# Mutating a minibinder against a Flavobacterium thioredoxin family protein

A tryptophan just ahead of the cysteine pair typical of thioredoxins marks the binding site on this Flavobacterium thioredoxin family protein. The binder is a helical miniprotein of 92 residues.

Target: MKKLLLLIILTVSTAAPGQEYRISFDTLTEKMQQEPRHILIKIETVWCSICKMQDKQIESDEELKDLLSSKVYFITFDAETTETITFANNSYRFIPNAKGKGSHELATALGCTDNAYPMWILLSEGYEIKGTFKGFVKSDALKEILQKL

Starting binder: QIDSEKMTKEDEEKLLEFVEATLSNNIDDKRIIRIIVRIIRRIIRRLRRRGVSERTIMIIVQHIIMFVLVLPDEDGLDDLLPIYYEVMKNQQ

Structure prediction before any mutation:
């Protein structure tokens, strides 16, 4: 038992670099009930090159990751997902259209209607939209926003 | 899966609004922003005349914006160029 417990502690220690700063919609409701925070959603697509550049900038900045993990619940959301998403006690679906384009109800509800990515949505502890902005945002600007929370 | 739908005039204007918003977040000189937006508008219109799909135009504009954001100044170049190169390498 002691040797097994020691092995578990050692593996946890060696596996701890780089704290996860994103959460999923699936865990958001429970986390909000336990500890309310602002919610920051980055709306993206798999083909969004600027979104990938944004991700790399975030990954390179430990202070920014610390702020994302402590000041908000940070979620990345693929606007083209076909998965049903529960958010703020509502269910949101992908809605196909006749032209072969679809839209996700959550993207529409958050105000993302222009196929313009990334788009950022800041919500209050009460799930009210406090702000939106579009495009690449430098780490210093993101830190400034997060520090005011 | 390639989206073959063509970009409408309304889609073009929305894309240009996004371009201007993204540049404004990252470039202080509004004269430079207006020049870049004008250039991108001309590129979009040429691509539309050639029948390029909406999805492909959006991807091309995404790459142009990345390039512009890497080049604006020497301090910004040092921060963004490694990231830009990594993204472009993985986009092959």
């Amino acid at each position: 038992m002691k040797k097994l417990l020691l092995l578990i502690i050692l593996t946890v220690s060696t596996a701890a670099p780089g704290q996860e700063y994103r959460i999923s919609f699936d865990t958001l409701t429970e986390k909000m009930q336990q500890e309310p925070r602002h919610i920051l959603i980055k709306i993206e697509t798999v083909w969004c090159s600027i979104c990938k550049m944004q991700d790399k900038q975030i990954e390179s900045d430990e202070e920014l990751k610390d702020l994302l993990s402590s000041k908000v619940y940070f979620i990345t959301f693929d606007a083209e997902t076909t998965e049903t998403i529960t958010f703020a006690n509502n269910s949101y679906r992908f809605i196909p259209n006749a032209k072969g384009k679809g839209s996700h109800e959550l993207a529409t509800a958050l105000g993302c209607t222009d196929n313009a990515y990334p788009m950022w949505i800041l919500l209050s502890e009460g799930y009210e939209i406090k702000g939106t902005f579009k495009g690449f945002v430098k780490s210093d600007a993101l830190k400034e926003i997060l520090q005011k929370l | 899966q390639i989206d073959s739908e063509k970009m409408t005039k309304e889609d073009e204007e929305k894309l240009l609004e996004f371009v201007e918003a993204t540049l404004s977040n990252n470039i202080d000189d509004k004269r430079i922003i207006r020049i870049i937006v004008r250039i991108i508008r001309r590129i979009i219109r040429r691509l539309r005349r050639r029948g390029v799909s909406e999805r492909t135009i959006m991807i091309i504009v995404q790459h142009i914006i990345m390039f512009v954001l890497v080049l604006p100044d020497e301090d910004g170049l040092d921060d963004l160029l490694p990231i830009y190169y990594e993204v472009m390498k993985n986009q092959q």

All structures and effects come from comparing computed models of the complex, and none is measured.

Initially, binder helix 3 covers that tryptophan, W47, and target C48, S49, I50 and M53. Helix 1 lies against target D114–Y117 and K134–K138, while helix 5 reaches target K56. Each design mutates the best binder so far, called the reference. Mutated positions always belong to the binder.

## Design 1

N25→W, N26→E, I65→L and M66→W are together predicted to impair binding strongly. W25 keeps the hydrogen bond to the target's K134 backbone and gains nonpolar contacts, but E26 loses the bond to target F136. An amide can donate to a backbone carbonyl whereas a carboxylate cannot, which may explain that loss. L65 and W66 retain their predecessors' partners, while binder K14 loses its salt bridge to target D114.

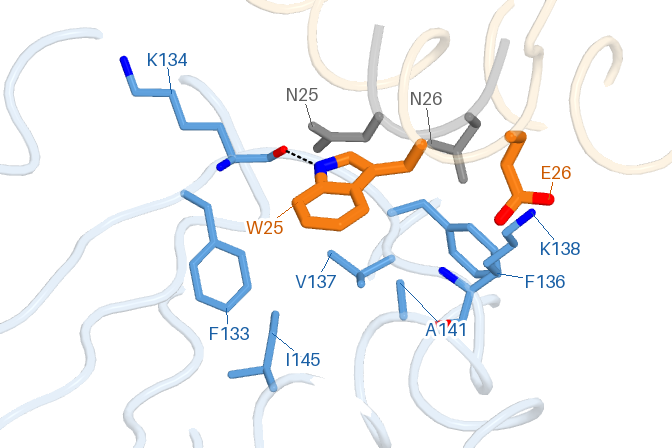
N25→W and N26→E near target K134, F136 and K138, with old side chains gray, new ones orange and target residues blue. Only one of the repeated predictions is pictured each time, with dashes for its possible hydrogen bonds; some don't hold up in repeat predictions, and the text doesn't count them.

## Design 2

M58→K, Q62→N, I65→L and I83→D are predicted to improve binding. K58 still lies against target W47, as methionine did, and adds a hydrogen bond to the D114 backbone. The shorter N62 preserves the bonds to the target backbone at S49, I50 and Y117, and L65 stays on I50. D83 exchanges packing around target M53 for a salt bridge with K56. The new polar interactions plausibly help, though no mutation is tested alone. This design becomes the reference.

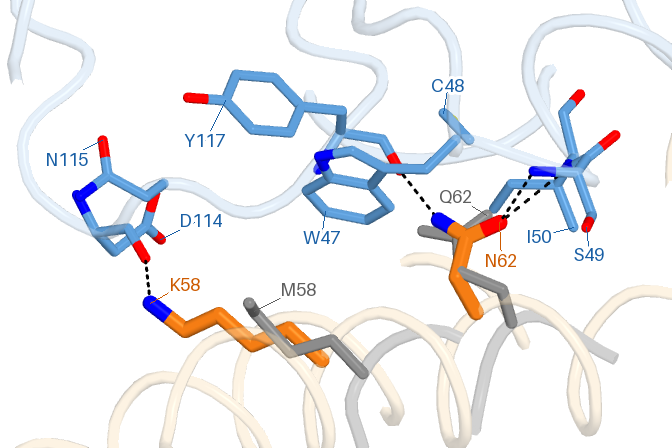
Q62→N and M58→K beside target W47, S49, I50, D114 and Y117.

## Design 3

The combination D3→Y, N26→E, M66→I and V87→Q is predicted to be highly deleterious. No reliable complex emerges, so the new contacts are unknown. In the reference, D3 and V87 hardly engage the target, whereas N26 bonds to its F136 backbone and M66 rests on S49, making those two the likelier causes.

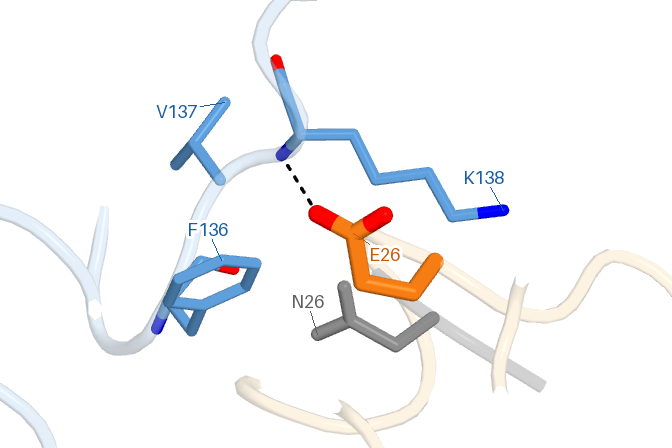
N26→E beside target F136, V137 and K138.

## Design 4

With D3→Q, T22→E, I59→Y and M66→S, the design is predicted to bind far more weakly, and its placement is uncertain. T22 ordinarily sits against target G135, where a longer, charged side chain may fit poorly. The mutations also enlarge the residue touching target W47 and shrink the one on S49.

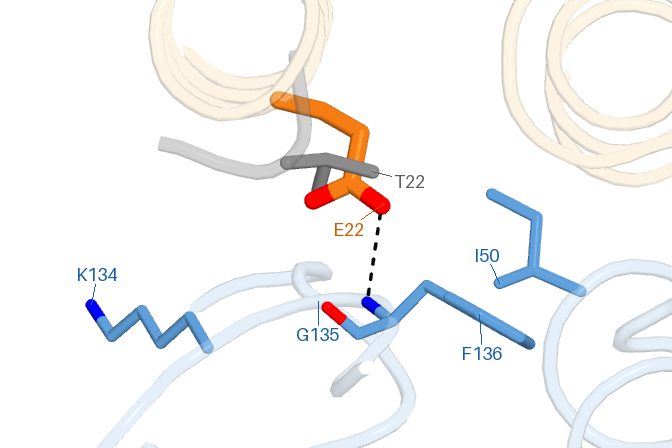
T22→E near target I50, K134, G135 and F136.

## Design 5

N26→R, R55→Y and L69→K are predicted to impair binding severely, leaving no dependable model of the complex. Tyrosine cannot keep R55's salt bridge with target E80. R26 brings positive charge to a position beside target K138, and K69 puts a charge where leucine met the nonpolar M53 and F136. Any of these could contribute.

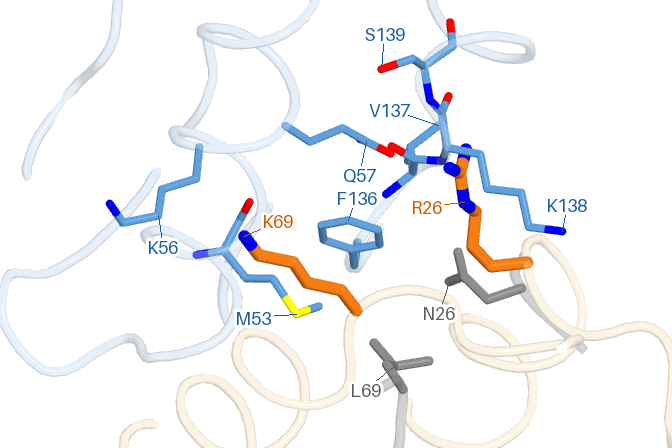
N26→R and L69→K, overlaid on the reference pose, near target M53, F136 and K138.

## Design 6

E5→R, K14→Y, F18→L and M66→I are predicted to be strongly deleterious. F18 spans target I50, A116–P118, K134 and G135, but the smaller leucine reaches only A116 and Y117, suggesting an underfilled hollow. Y14 stays against target D114 without a complementary charge, and R5 approaches the similarly charged K101. I66 adds contacts with target I50 and M53, apparently too little to compensate.

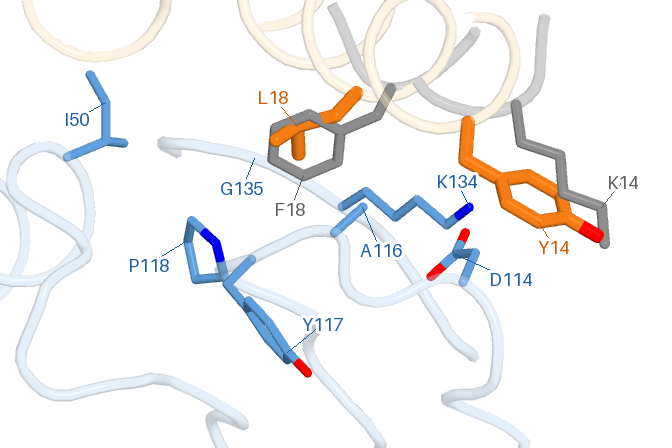
F18→L and K14→Y among target I50, D114, Y117 and G135.

## Design 7

A large loss of binding is predicted for K14→Y, R55→L and L65→F. The binder has no clear position on the target. The mutations remove positive charges next to target D114 and E80, and phenylalanine may crowd I50 where leucine fits.

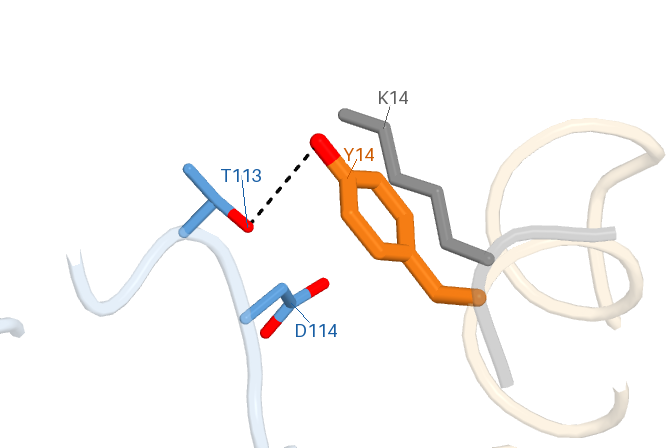
K14→Y beside target T113 and D114.

## Design 8

F18→Y, L65→I and N90→R are predicted to impair binding greatly, with no trustworthy pose. N90 has no stable contact, and isoleucine at 65 already touched target I50 in the starting binder. Suspicion therefore falls on Y18, whose added hydroxyl may lack room or a partner among the target residues surrounding the ring.

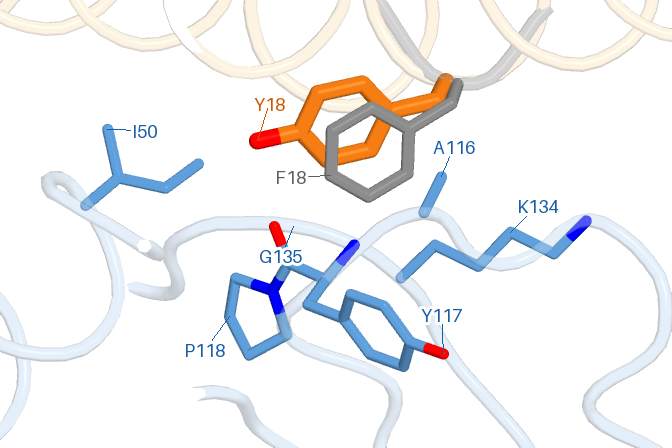
F18→Y, overlaid on the reference pose, among target I50, Y117, P118 and G135.

## Design 9

Together, F18→Q, K58→R, L69→E and V70→T are predicted to be very deleterious. The model cannot place the binder with confidence. Q18 and E69 put polar groups where nonpolar ones covered target I50, Y117, M53 and F136, probably a greater disturbance than keeping a positive charge at 58 or changing the peripheral V70.

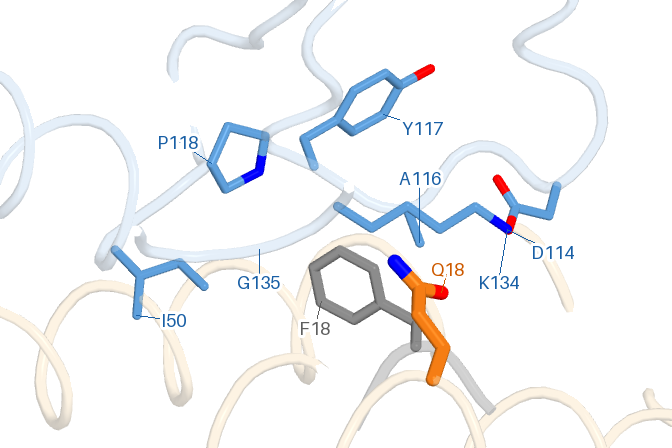
F18→Q, overlaid on the reference pose, near target I50, A116, Y117 and K134.

## Design 10

M66→A, D83→F and Q91→R are predicted to weaken binding sharply. F83 forfeits the salt bridge to target K56 and finds no replacement, while position 91 remains clear of the target. The small A66 touches target I50 as well as S49. The binder shifts, and helix 1 loses interactions with target D114, K134 and G135, perhaps because methionine's bulk helped set its orientation.

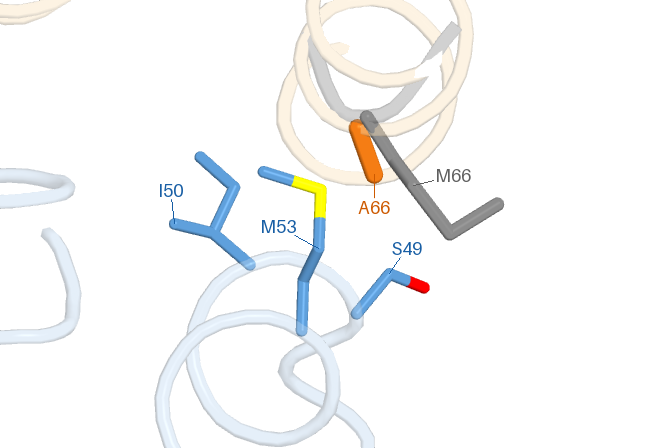
M66→A beside target S49, I50 and M53.

## Design 11

For E5→Y, N25→L and L65→V, the prediction is much poorer binding. Leucine lacks the amide with which N25 bonds to the target backbone at K134 and F136, and it only grazes that segment. This loss may matter most, since V65 still meets target I50 and Y5 gains a contact with K101. Binder K58 also comes near K101, a possible source of repulsion.

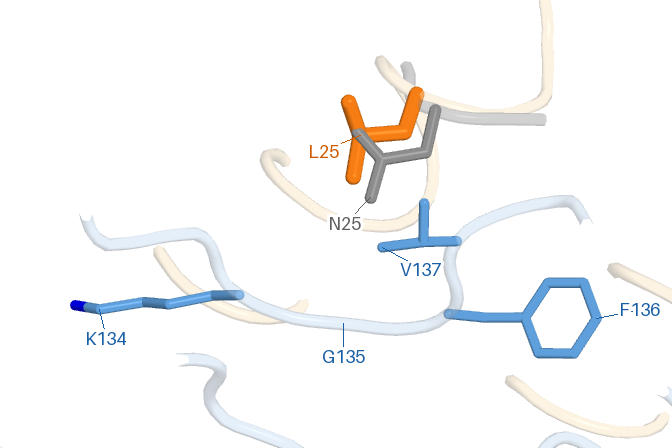
N25→L beside target K134, G135, F136 and V137.

## Design 12

E5→D, K14→L, N25→D and L65→Y are predicted to be strongly deleterious, and no credible arrangement is found. Aspartate matches N25 in shape but cannot donate hydrogen bonds to the target backbone. L14 also removes the charge beside target D114, and Y65 places a large ring at I50, so the cause remains ambiguous.

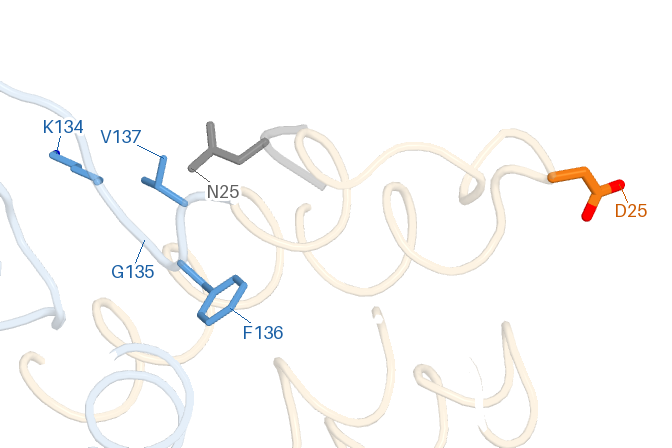
N25→D, overlaid on the reference pose, beside target K134 through V137.

## Design 13

F18→L, N25→E, N26→E and R55→I are predicted to impair binding heavily. With the pose unresolved, only the original contacts offer clues. Both amides facing the target's K134–F136 backbone become acids, the ring on Y117 disappears, and target E80 loses its salt-bridge partner.

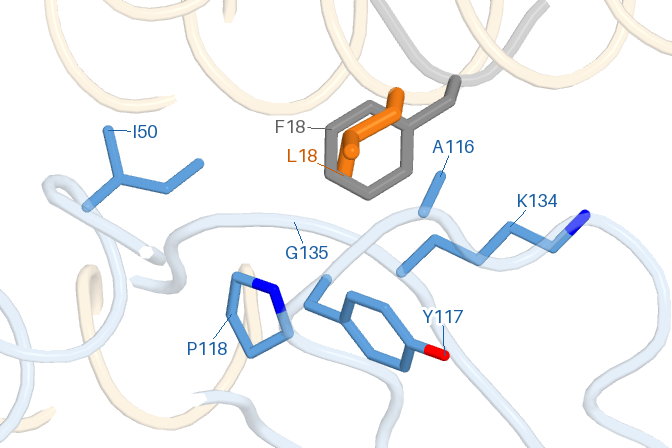
F18→L, overlaid on the reference pose, among target I50, A116, Y117 and G135.

## Design 14

E5→V, L81→G and E86→D are predicted to be beneficial. E5 had no stable partner, whereas V5 lies against target K99, and neighboring binder S4 gains a hydrogen bond to the K99 backbone. Positions 81 and 86 make no lasting target contact before or after. The gain plausibly comes from the N-terminal loop settling onto the target, although indirect effects of the other mutations remain possible. All three carry forward into the new reference.

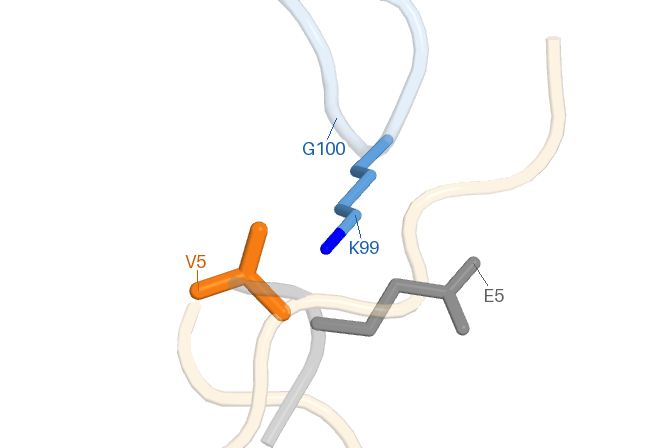
E5→V beside target K99 and G100.

## Design 15

D3→K, K14→P, L65→G and M66→F are predicted to impair binding drastically and yield no convincing complex. Proline and glycine tend to destabilize helices, here helices 1 and 3. G65 also strips away the side chain on target I50, while F66 puts a rigid ring at the position facing S49.

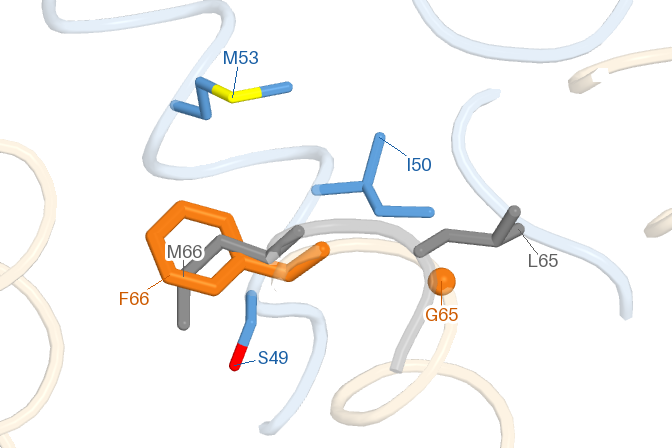
M66→F and L65→G beside target S49, I50 and M53.

## Design 16

The set N25→A, K58→H, I59→G and L69→I is predicted to be deleterious. A25 gives up the bonds to target K134 and F136, and G59 scarcely reaches W47. Binder F18 also loses contact with target I50 and Y117. H58 preserves the bond to the target's D114 backbone and I69 retains M53 and F136, so the two truncations are the more probable causes.

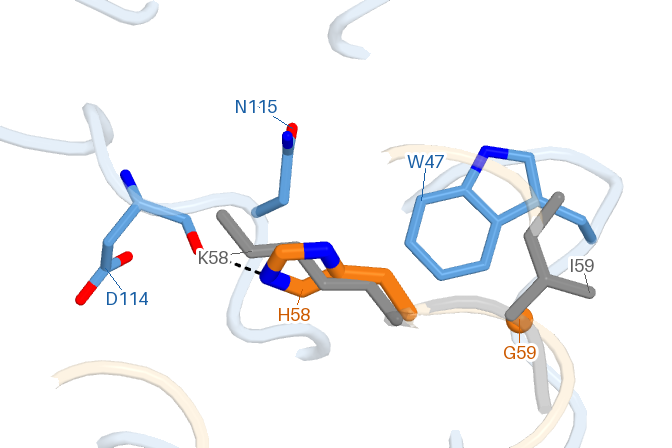
K58→H and I59→G near target W47, D114 and N115.

## Design 17

D79→G, N90→E and Q91→E are predicted to be essentially neutral. None of these positions holds a steady target contact with either side chain, consistent with the unchanged outcome. The reference is retained.

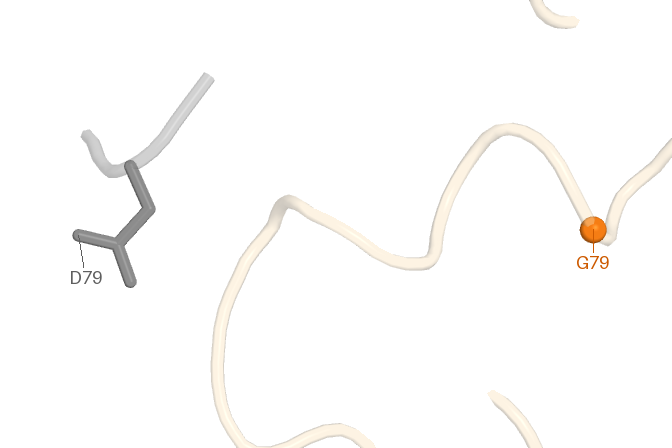
D79→G, with the reference binder overlaid on the new pose and no target residue close enough to draw.

## The resulting binder

Design 14 is the best overall, with a confidently modelled interface and much better predicted binding than the starting binder. It carries M58→K, Q62→N, I65→L and I83→D, followed by E5→V, L81→G and E86→D.

Final binder: QIDSVKMTKEDEEKLLEFVEATLSNNIDDKRIIRIIVRIIRRIIRRLRRRGVSERTIKIIVNHILMFVLVLPDEDGLDDLGPDYYDVMKNQQ

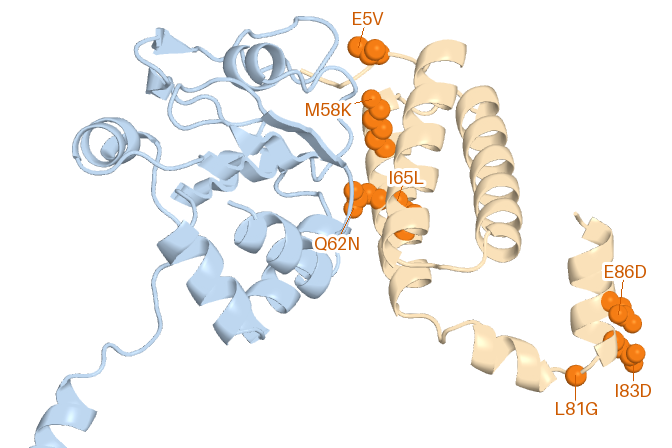
The final complex, with the target pale blue, the binder pale orange and side chains differing from the start as orange spheres.

## What the target favors

Because mutations come in groups, preferences at individual positions are inferences. The predictions favor a nonpolar center: binder F18 among target I50, Y117 and G135, I59 on W47, L65 on I50, M66 on S49, and L69 on M53 and F136.

Around it, they favor hydrogen bonds to the target's backbone, from amides at binder 25 and 26 to K134 and F136, an amide at 62 to S49, I50 and Y117, and K58 to D114. Binder H63 also bonds to target S49 but is never varied. Positive side chains at 14 and 55 suit target D114 and E80. Valine at 5 adds contact with K99, and aspartate at 83 can pair with K56, although the final model lacks that bridge.

The predictions discourage replacing F18 or M66, putting acids at 22, 25 or 26, adding charge at 69, placing aromatic rings at 65, and introducing glycine or proline into the contacting helices. Positions 79, 90 and 91 appear to tolerate change.